# Shaping a minibinder against a Sphingomonadaceae helix-turn-helix protein

The surface covered by the binder combined an extended N-terminal loop with parts of the neighbouring helices. It belonged to a helix-turn-helix protein from Sphingomonadaceae, and it offered nonpolar side chains, exposed backbone groups and several charges. The binder, a 90-residue miniprotein, met it mainly with two helices. All structures and binding effects described here were inferred by computation, not observed in experiments.

Target sequence: MDDVKVQVLPDGRVARADAAKFLGYQPKTLAEWHRLGKGPQSRMVGGRRFYHIDDLRTFAQGAAA

Starting binder sequence: SETARIKARIARDFFEVMDIVSPLWRRPSDEPAFLAVVAKFNEVLNLMLKYNRYPGPLSPADIRRFYRKNGELRRMAEAVTAARRAASGQ

Modelled complex:
């Protein structure tokens, strides 16, 4: 069974799958949010979508406030 | 409920320490002390997520473990911050 673990890289980047784990959602949910122009801020790096941990925190706190 | 309040407090206290760590991401390095902060941050982050998702109350030992590790992360992040300020004292 795969452990649900989030890895934050030394520059604060988090791959989409781990960003989803951080927020408690599925990766497809984050993909759909991005397609709809919503969800946490992200950027494309080398053909992969990354989220900065600070942006994930901001998104999570906005939903929890 | 008291369980929900404890889990919310754990998350709040983690994010408070994260505020100390966050400036360090803007100057990533291969410095061992900084990489140790990154590793400890990941350890404590995942502990906080695990405890928040656990369906029942946390034992006192689990709560103490979180605060011990969160305290370690805080001190390590503060040490790197201080070392960087000393190195850039121009």
């Amino acid at each position: 069974m795969d452990d649900v673990k989030v890895q934050v890289l030394p520059d604060g980047r988090v791959a989409r799958a781990d960003a989803a784990k951080f927020l408690g959602y599925q990766p497809k949910t984050l993909a759909e949010w991005h397609r709809l122009g919503k969800g946490p801020q992200s950027r494309m790096v080398g053909g992969r979508r990354f989220y900065h941990i600070d942006d994930l925190r901001t998104f999570a706190q906005g939903a929890a406030a | 409920s008291e369980t929900a309040r404890i889990k919310a407090r754990i998350a709040r206290d983690f994010f408070e320490v994260m505020d100390i760590v966050s400036p360090l991401w803007r100057r990533p390095s291969d410095e061992p002390a900084f990489l140790a902060v990154v590793a400890k941050f990941n350890e404590v982050l995942n502990l906080m997520l695990k405890y928040n998702r656990y369906p029942g109350p946390l034992s006192p030992a689990d709560i103490r473990r979180f605060y011990r590790k969160n305290g370690e992360l805080r001190r390590m992040a503060e040490a790197v911050t201080a070392a960087r300020r000393a190195a850039s004292g121009q």

Binder helix 1 lay against target Ile53, Asp54 and Arg57, while helix 2 followed the target loop from Val6 to Pro10. Both reached target Phe22. Each step altered the working design, meaning the best binder found up to that point.

## 1. Met18Ile/Arg26Met/Phe34Tyr/Arg53Leu

In binder helix 1, Met18 touched target Ile53 and Arg57, and Arg26 grazed target Asp54. In helix 2, Phe34 rested on target Pro10, and Arg53 hydrogen-bonded to the backbone of target Lys21. Replacing all four was predicted to impair binding, and the starting design was retained.

Ile18 kept only target Arg57, and Met26 made no lasting contact. Tyr34 added a hydrogen bond to the Pro10 backbone, while Leu53 exchanged the Lys21 bond for contact with target Val4. The losses may have outweighed the gains, but no single change could be blamed.

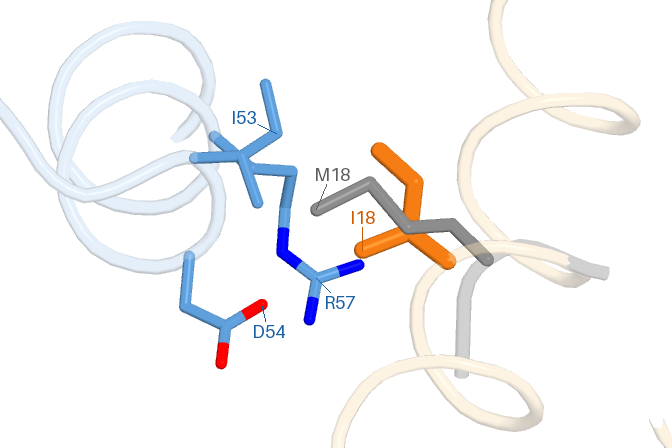
Met18Ile beside target Ile53, Asp54 and Arg57, with the old side chain in gray, the new one in orange and target residues in blue. Here and below, any dashes link polar atoms that lie close in one sampled model; some don't hold up in repeat predictions, and the text doesn't count them.

## 2. Leu45Phe

Leu45, in binder helix 2, sat against target Val6 and Phe22. Phenylalanine here was expected to reduce affinity and was not kept.

The ring preserved those contacts and also reached target Val8 and Ile53, although binder Asn42 lost touch with target Gln7. It may have crowded a space that leucine already filled: touching more residues need not mean fitting better.

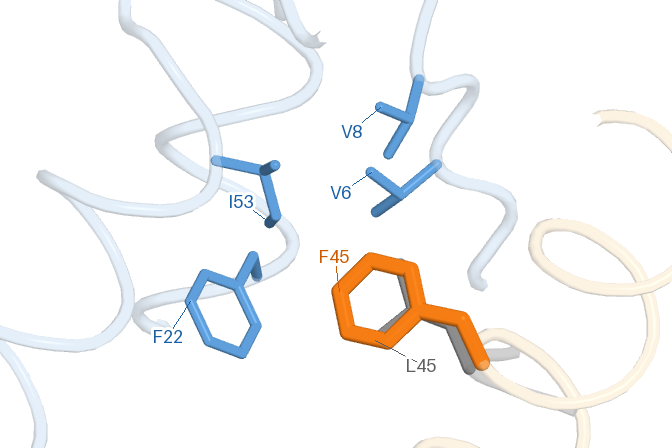
Leu45Phe among target Val6, Val8, Phe22 and Ile53.

## 3. Trp25Phe

Trp25, in binder helix 1, spanned target Val8, Pro10, Asp11, Gly12, His52 and Ile53. The change was predicted to be beneficial, and Phe25 entered the working design.

Phenylalanine retained all these partners except His52. Target Pro10 gained contact with binder Pro28 and lost it with binder Leu35. The smaller, wholly nonpolar ring probably settled more easily against the target loop.

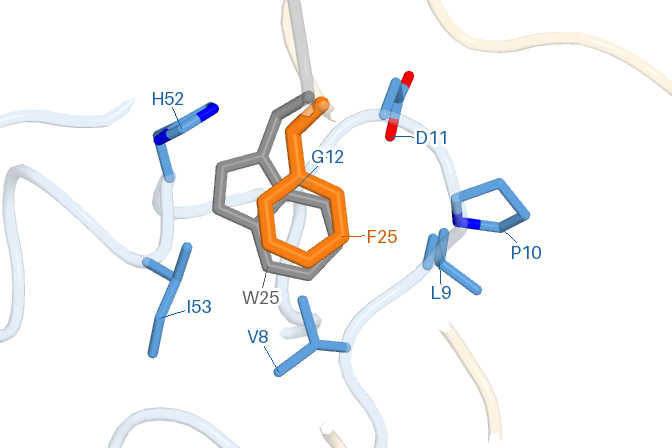
Trp25Phe with target Val8 through Gly12, His52 and Ile53.

## 4. Ser22Gly

The binder's Ser22, in helix 1, formed a hydrogen bond with target Asp54. Glycine was predicted to be deleterious, so serine stayed.

Gly22 had no persistent partner on the target. Removing a hydroxyl suited to the aspartate's carboxylate was a likely cost, and glycine's flexibility may also have weakened the helix.

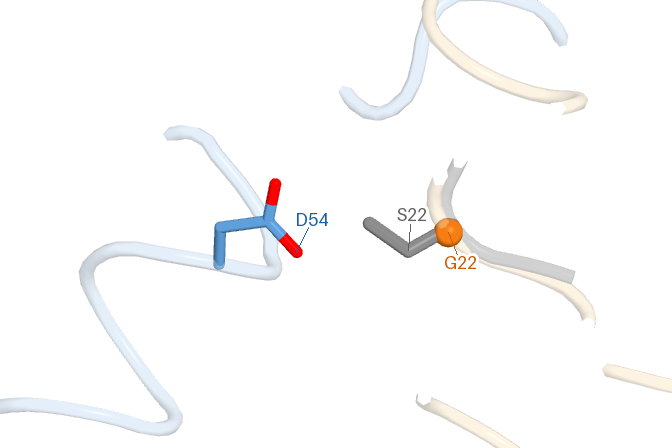
Ser22Gly opposite target Asp54.

## 5. Pro32Glu

Pro32, in binder helix 2, had no regular contact with the target. Its replacement was predicted to be neutral and was not carried forward.

Glu32 did not engage the target either, which probably explained why such a different side chain mattered so little.

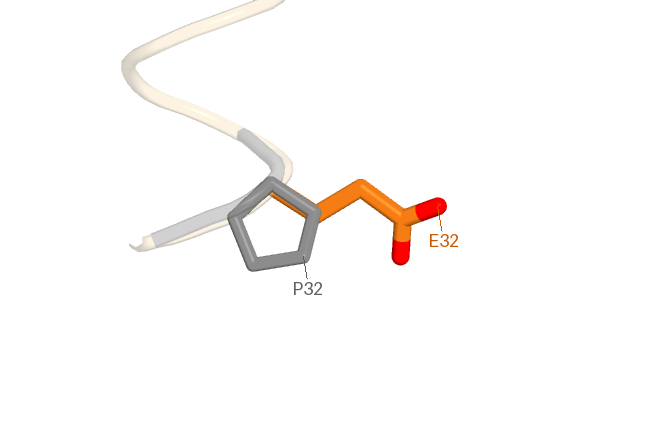
Pro32Glu, with no target residue near enough to be drawn.

## 6. Asn46Ser

Asn46, in binder helix 2, touched target Lys5 and Val6 and hydrogen-bonded to the Val6 backbone. Serine was expected to enhance affinity and was adopted.

Ser46 bonded to the backbone of both target Val4 and Val6. Binder Lys50 and Tyr51 now reached target Met1, and binder Leu35 regained target Pro10. A shorter polar side chain plausibly let the target's N-terminus lie closer to the helix.

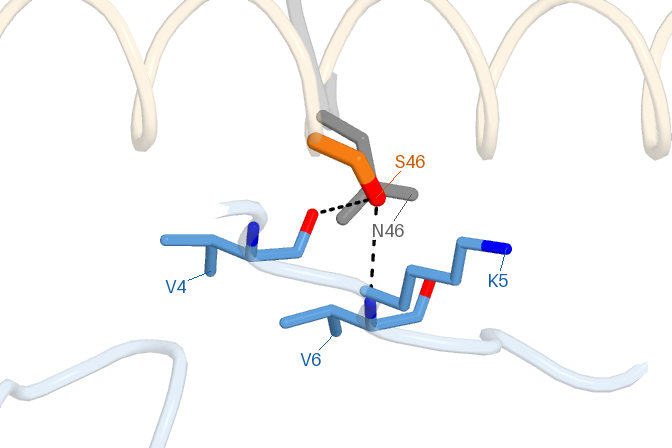
Asn46Ser alongside target Val4, Lys5 and Val6.

## 7. Phe34Met

The ring of binder Phe34 leaned on target Pro10. Methionine was predicted to be tolerated but offered no advantage, and the working design kept phenylalanine.

Met34 only brushed the proline, and a salt bridge between binder Lys50 and target Asp3 disappeared. Neither interaction seemed decisive, perhaps in part because other binder residues also covered Pro10.

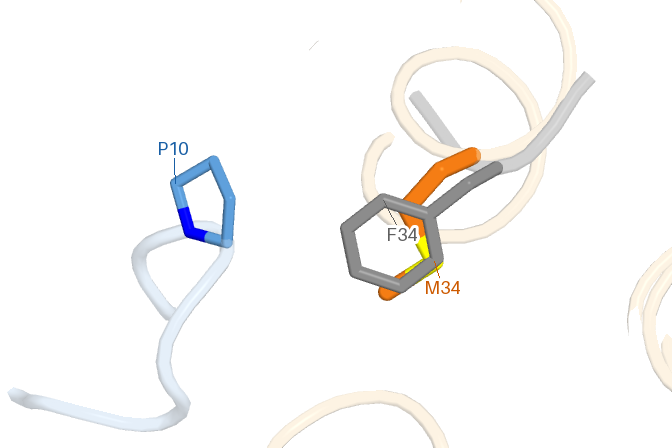
Phe34Met next to target Pro10.

## 8. Phe41Met

From binder helix 2, Phe41 bridged target Val8 and Ile53. This change was predicted to be severely damaging and was discarded.

Met41 reached only Val8. Elsewhere, binder Met18 lost target Ile53, binder Phe25 lost target Asp11, and binder Arg53 lost its bond to target Lys21. The rigid ring apparently braced the interface between the target's loop and helix in a way that a flexible chain could not.

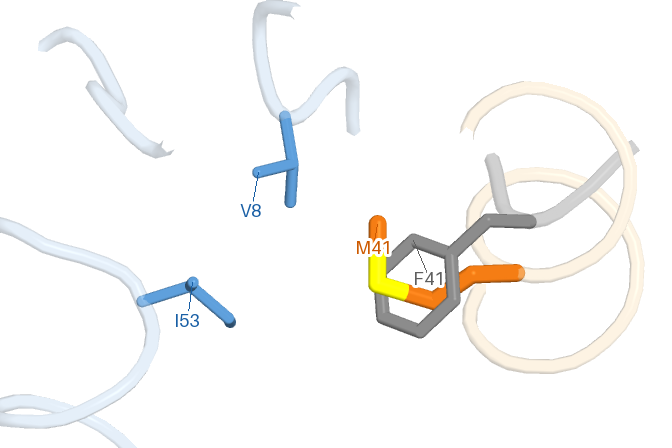
Phe41Met facing target Val8 and Ile53.

## 9. Ala11Arg/Asn42Ser/Lys50Met/Arg53Trp

Ala11, in binder helix 1, had no stable target partner. In helix 2, Asn42 touched target Gln7 and Val8 and bonded to the Val8 backbone. Binder Lys50 touched target Met1 and paired with target Asp3, while binder Arg53 bonded to the backbone of target Lys21 and Phe22. The combination was predicted to improve binding, and all four changes joined the working design.

Arg11 remained unengaged, and Ser42 kept the Val8 bond with less bulk. Met50 lay along target Met1 through Val4, while Trp53 held the Lys21 bond and covered target Leu23 and Gly24. Broader packing may have offset the losses, which included the salt bridge from binder Arg26 to target Asp54 and the bond from binder Ser46 to target Val4. The individual contributions could not be separated.

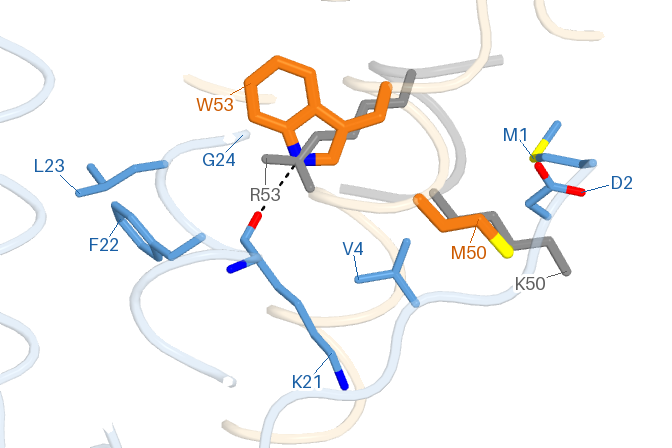
Arg53Trp and Lys50Met with target Met1, Asp2, Val4 and Lys21 through Gly24.

## 10. Phe25Tyr

Binder Phe25 now nestled against target Val8, Asp11, Gly12 and Ile53. Adding a hydroxyl was expected to reduce affinity sharply, so phenylalanine remained.

Tyr25 gained target Pro10 but lost Ile53, and binder Trp53 lost its bond to target Lys21. The hydroxyl made no hydrogen bond to the target, suggesting that an unsatisfied polar tip displaced the ring.

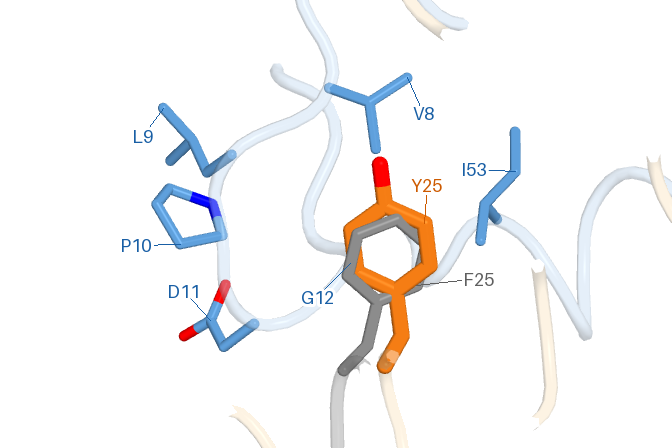
Phe25Tyr beside target Val8 through Gly12 and Ile53.

## 11. Leu45Phe/Leu49Phe/Met50Tyr/Tyr54Phe

Binder Leu45 and Leu49 shared target Val6 and Phe22, with Leu49 also reaching target Val4. Binder Met50 covered target Met1 through Val4, and Tyr54, in the following binder loop, touched Met1. The variant was far inferior by the score and was dropped.

Phe45 added target Val8 and Val14, but Phe49 left Val6 and Phe22, touching target Val4 and Lys21. Neither Tyr50 nor Phe54 held on to the target. The larger rings may have crowded one another and dislodged the target's N-terminus, though only Leu45Phe had been examined alone.

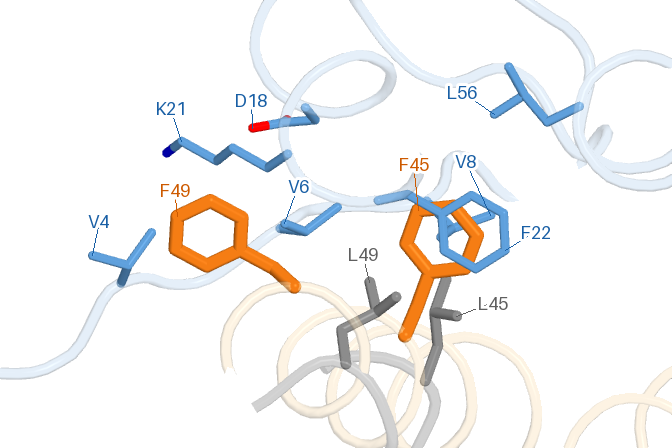
Leu45Phe and Leu49Phe amid target Val4, Val6, Val8, Val14, Lys21 and Phe22.

## 12. Ser42Gln

The binder's Ser42 made a hydrogen bond to the backbone of target Val8. Glutamine was predicted to be strongly deleterious and was not adopted.

Gln42 kept that bond and added packing against target Gln7 and Val8. However, binder Trp53 lost its bond to target Lys21 and its contact with target Leu23, and binder Met18 lost target Asp54. The longer chain probably acted as a wedge, disturbing distant parts of the interface.

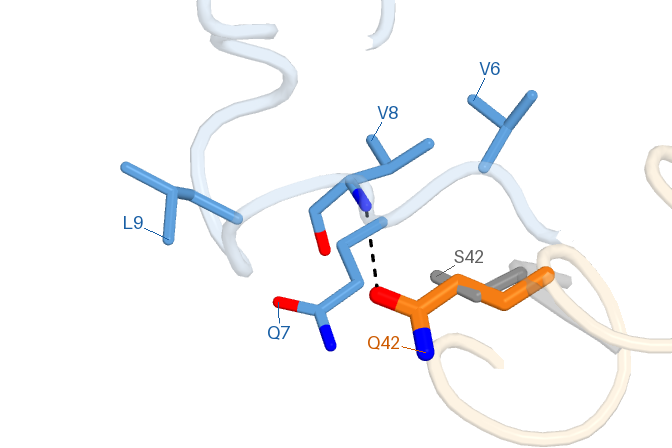
Ser42Gln along target Val6 through Leu9.

## 13. Ser42Trp

This step replaced the same serine, bonded to target Val8, with tryptophan. It was predicted to impair binding greatly, and Ser42 was retained.

The variant could not be placed reliably on the target, so its contacts were unknown. An indole was presumably too large for a position so near the target backbone.

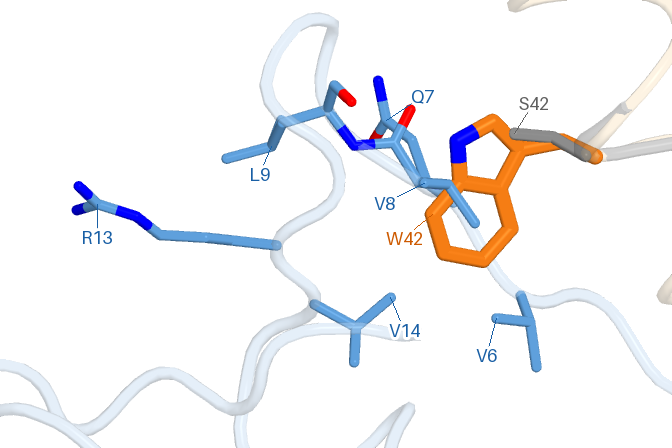
Ser42Trp overlaid on the earlier design's pose, near target Val6 through Leu9, Arg13 and Val14.

## 14. Phe15Tyr/Met18Phe/Ser42Asn/Trp53Arg

In binder helix 1, Phe15 touched target Phe22 and Arg57, and Met18 touched target Ile53, Asp54 and Arg57. Binder Ser42 bonded to target Val8, while binder Trp53 bonded to target Lys21 and covered Leu23 and Gly24. Together, the changes were expected to reduce affinity, and none was kept.

Tyr15 lost target Phe22, and Phe18 lost target Asp54, as did binder Ser22. Asn42 and Arg53 recovered the contacts they had made before step 9. The cost could have arisen in helix 1, from the two reversions, or from both.

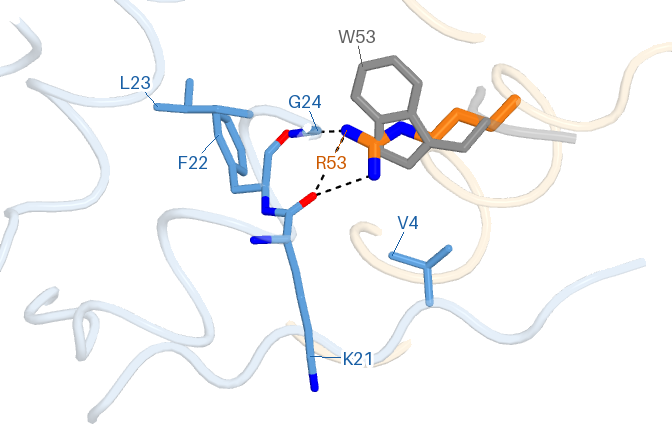
Trp53Arg with target Val4 and Lys21 through Gly24.

## 15. Phe25Leu

Leucine replaced the binder ring that met target Val8, Asp11, Gly12 and Ile53. The effect was predicted to be neutral, and Phe25 stayed in the working design.

Leu25 touched only Gly12, while binder Arg26 regained its salt bridge with target Asp54. The contacts did not readily explain this tolerance. Taken with the tryptophan and tyrosine results, it suggested that moderate size and nonpolar character mattered more here than aromaticity.

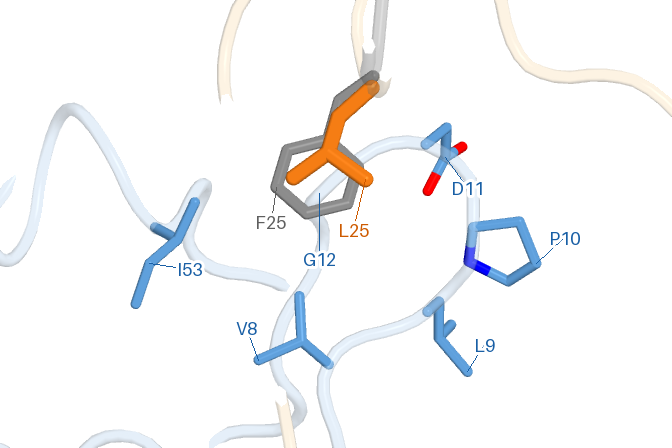
Phe25Leu near target Val8 through Gly12 and Ile53.

## 16. Ser42Asp/Leu45Arg/Ser46Gln/Leu49Ile

Binder Ser42 and Ser46 bonded to the target backbone at Val8 and Val6, respectively. The two binder leucines covered target Val6 and Phe22, and Leu49 also met target Val4. This set was predicted to be highly damaging and was rejected.

No dependable model of the complex emerged. Charges beside a nonpolar patch and longer side chains against the target backbone were plausible causes, but their effects could not be told apart.

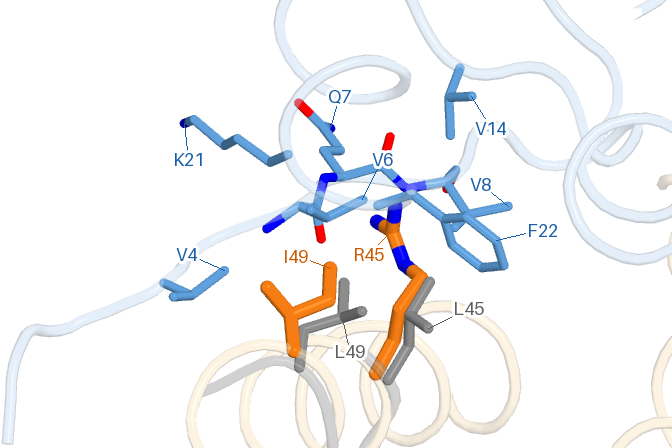
Leu49Ile and Leu45Arg overlaid on the earlier design's pose, with target Val4, Val6, Val8, Lys21 and Phe22.

## 17. Phe15Tyr

Binder Phe15, which lay against target Phe22 and Arg57, was now changed on its own. Tyrosine was inferior by the score, leaving the working design unaltered.

Tyr15 touched target Arg57 and Gln61 and bonded to Arg57 through its own backbone, but it lost Phe22, as in step 14. The hydroxyl probably steered the ring away from that nonpolar partner.

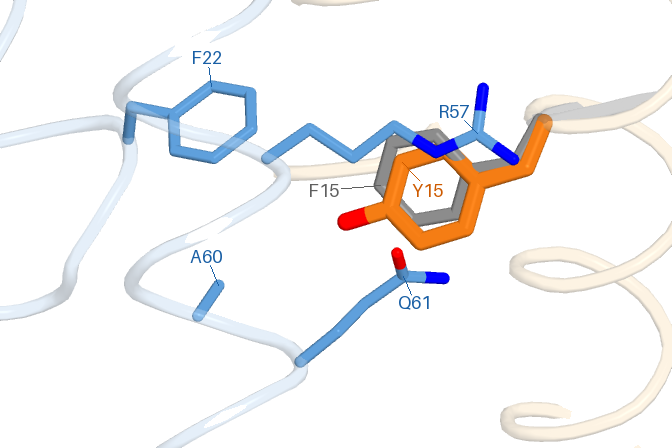
Phe15Tyr among target Phe22, Arg57, Ala60 and Gln61.

## The resulting design

The best design was the one reached in step 9. It carried Ala11Arg/Trp25Phe/Asn42Ser/Asn46Ser/Lys50Met/Arg53Trp, was far superior to the start by the score, and had a confidently predicted interface.

Final binder sequence: SETARIKARIRRDFFEVMDIVSPLFRRPSDEPAFLAVVAKFSEVLSLMLMYNWYPGPLSPADIRRFYRKNGELRRMAEAVTAARRAASGQ

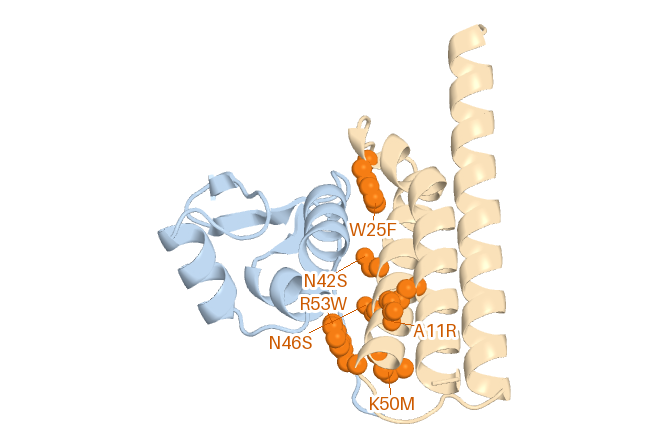
The whole final complex, with the target in pale blue, the binder in pale orange and side chains that differ from the start as orange spheres.

## What this target wants from a binder

The predictions favored a closely fitted nonpolar core over target Val6, Val8, Phe22 and Ile53. On the binder, this meant phenylalanine at 41 and 15, leucine at 45, and phenylalanine or leucine at 25. Binder Leu49 extended this core, although it was never changed alone.

Along the target's loop backbone, they favored small hydrogen-bonding side chains, with serine at binder positions 42 and 46. Binder Ser22 supplied a useful bond to target Asp54, and binder Asp19, which was never varied, paired with target Arg57. Binder Met50 and Trp53 widened the covered surface, though their support came only from combined changes. Binder positions 32 and 34 each tolerated the one substitution tried.

The predictions argued against tyrosine at binder positions 15 and 25, glycine at 22, methionine at 41, long or bulky residues at 42 and a ring at 45. Less certainly, they also disfavored charges at 42 and 45. Several larger side chains touched more of the target yet lowered predicted affinity, so the favored residue was generally one that fitted its space without disturbing its neighbours.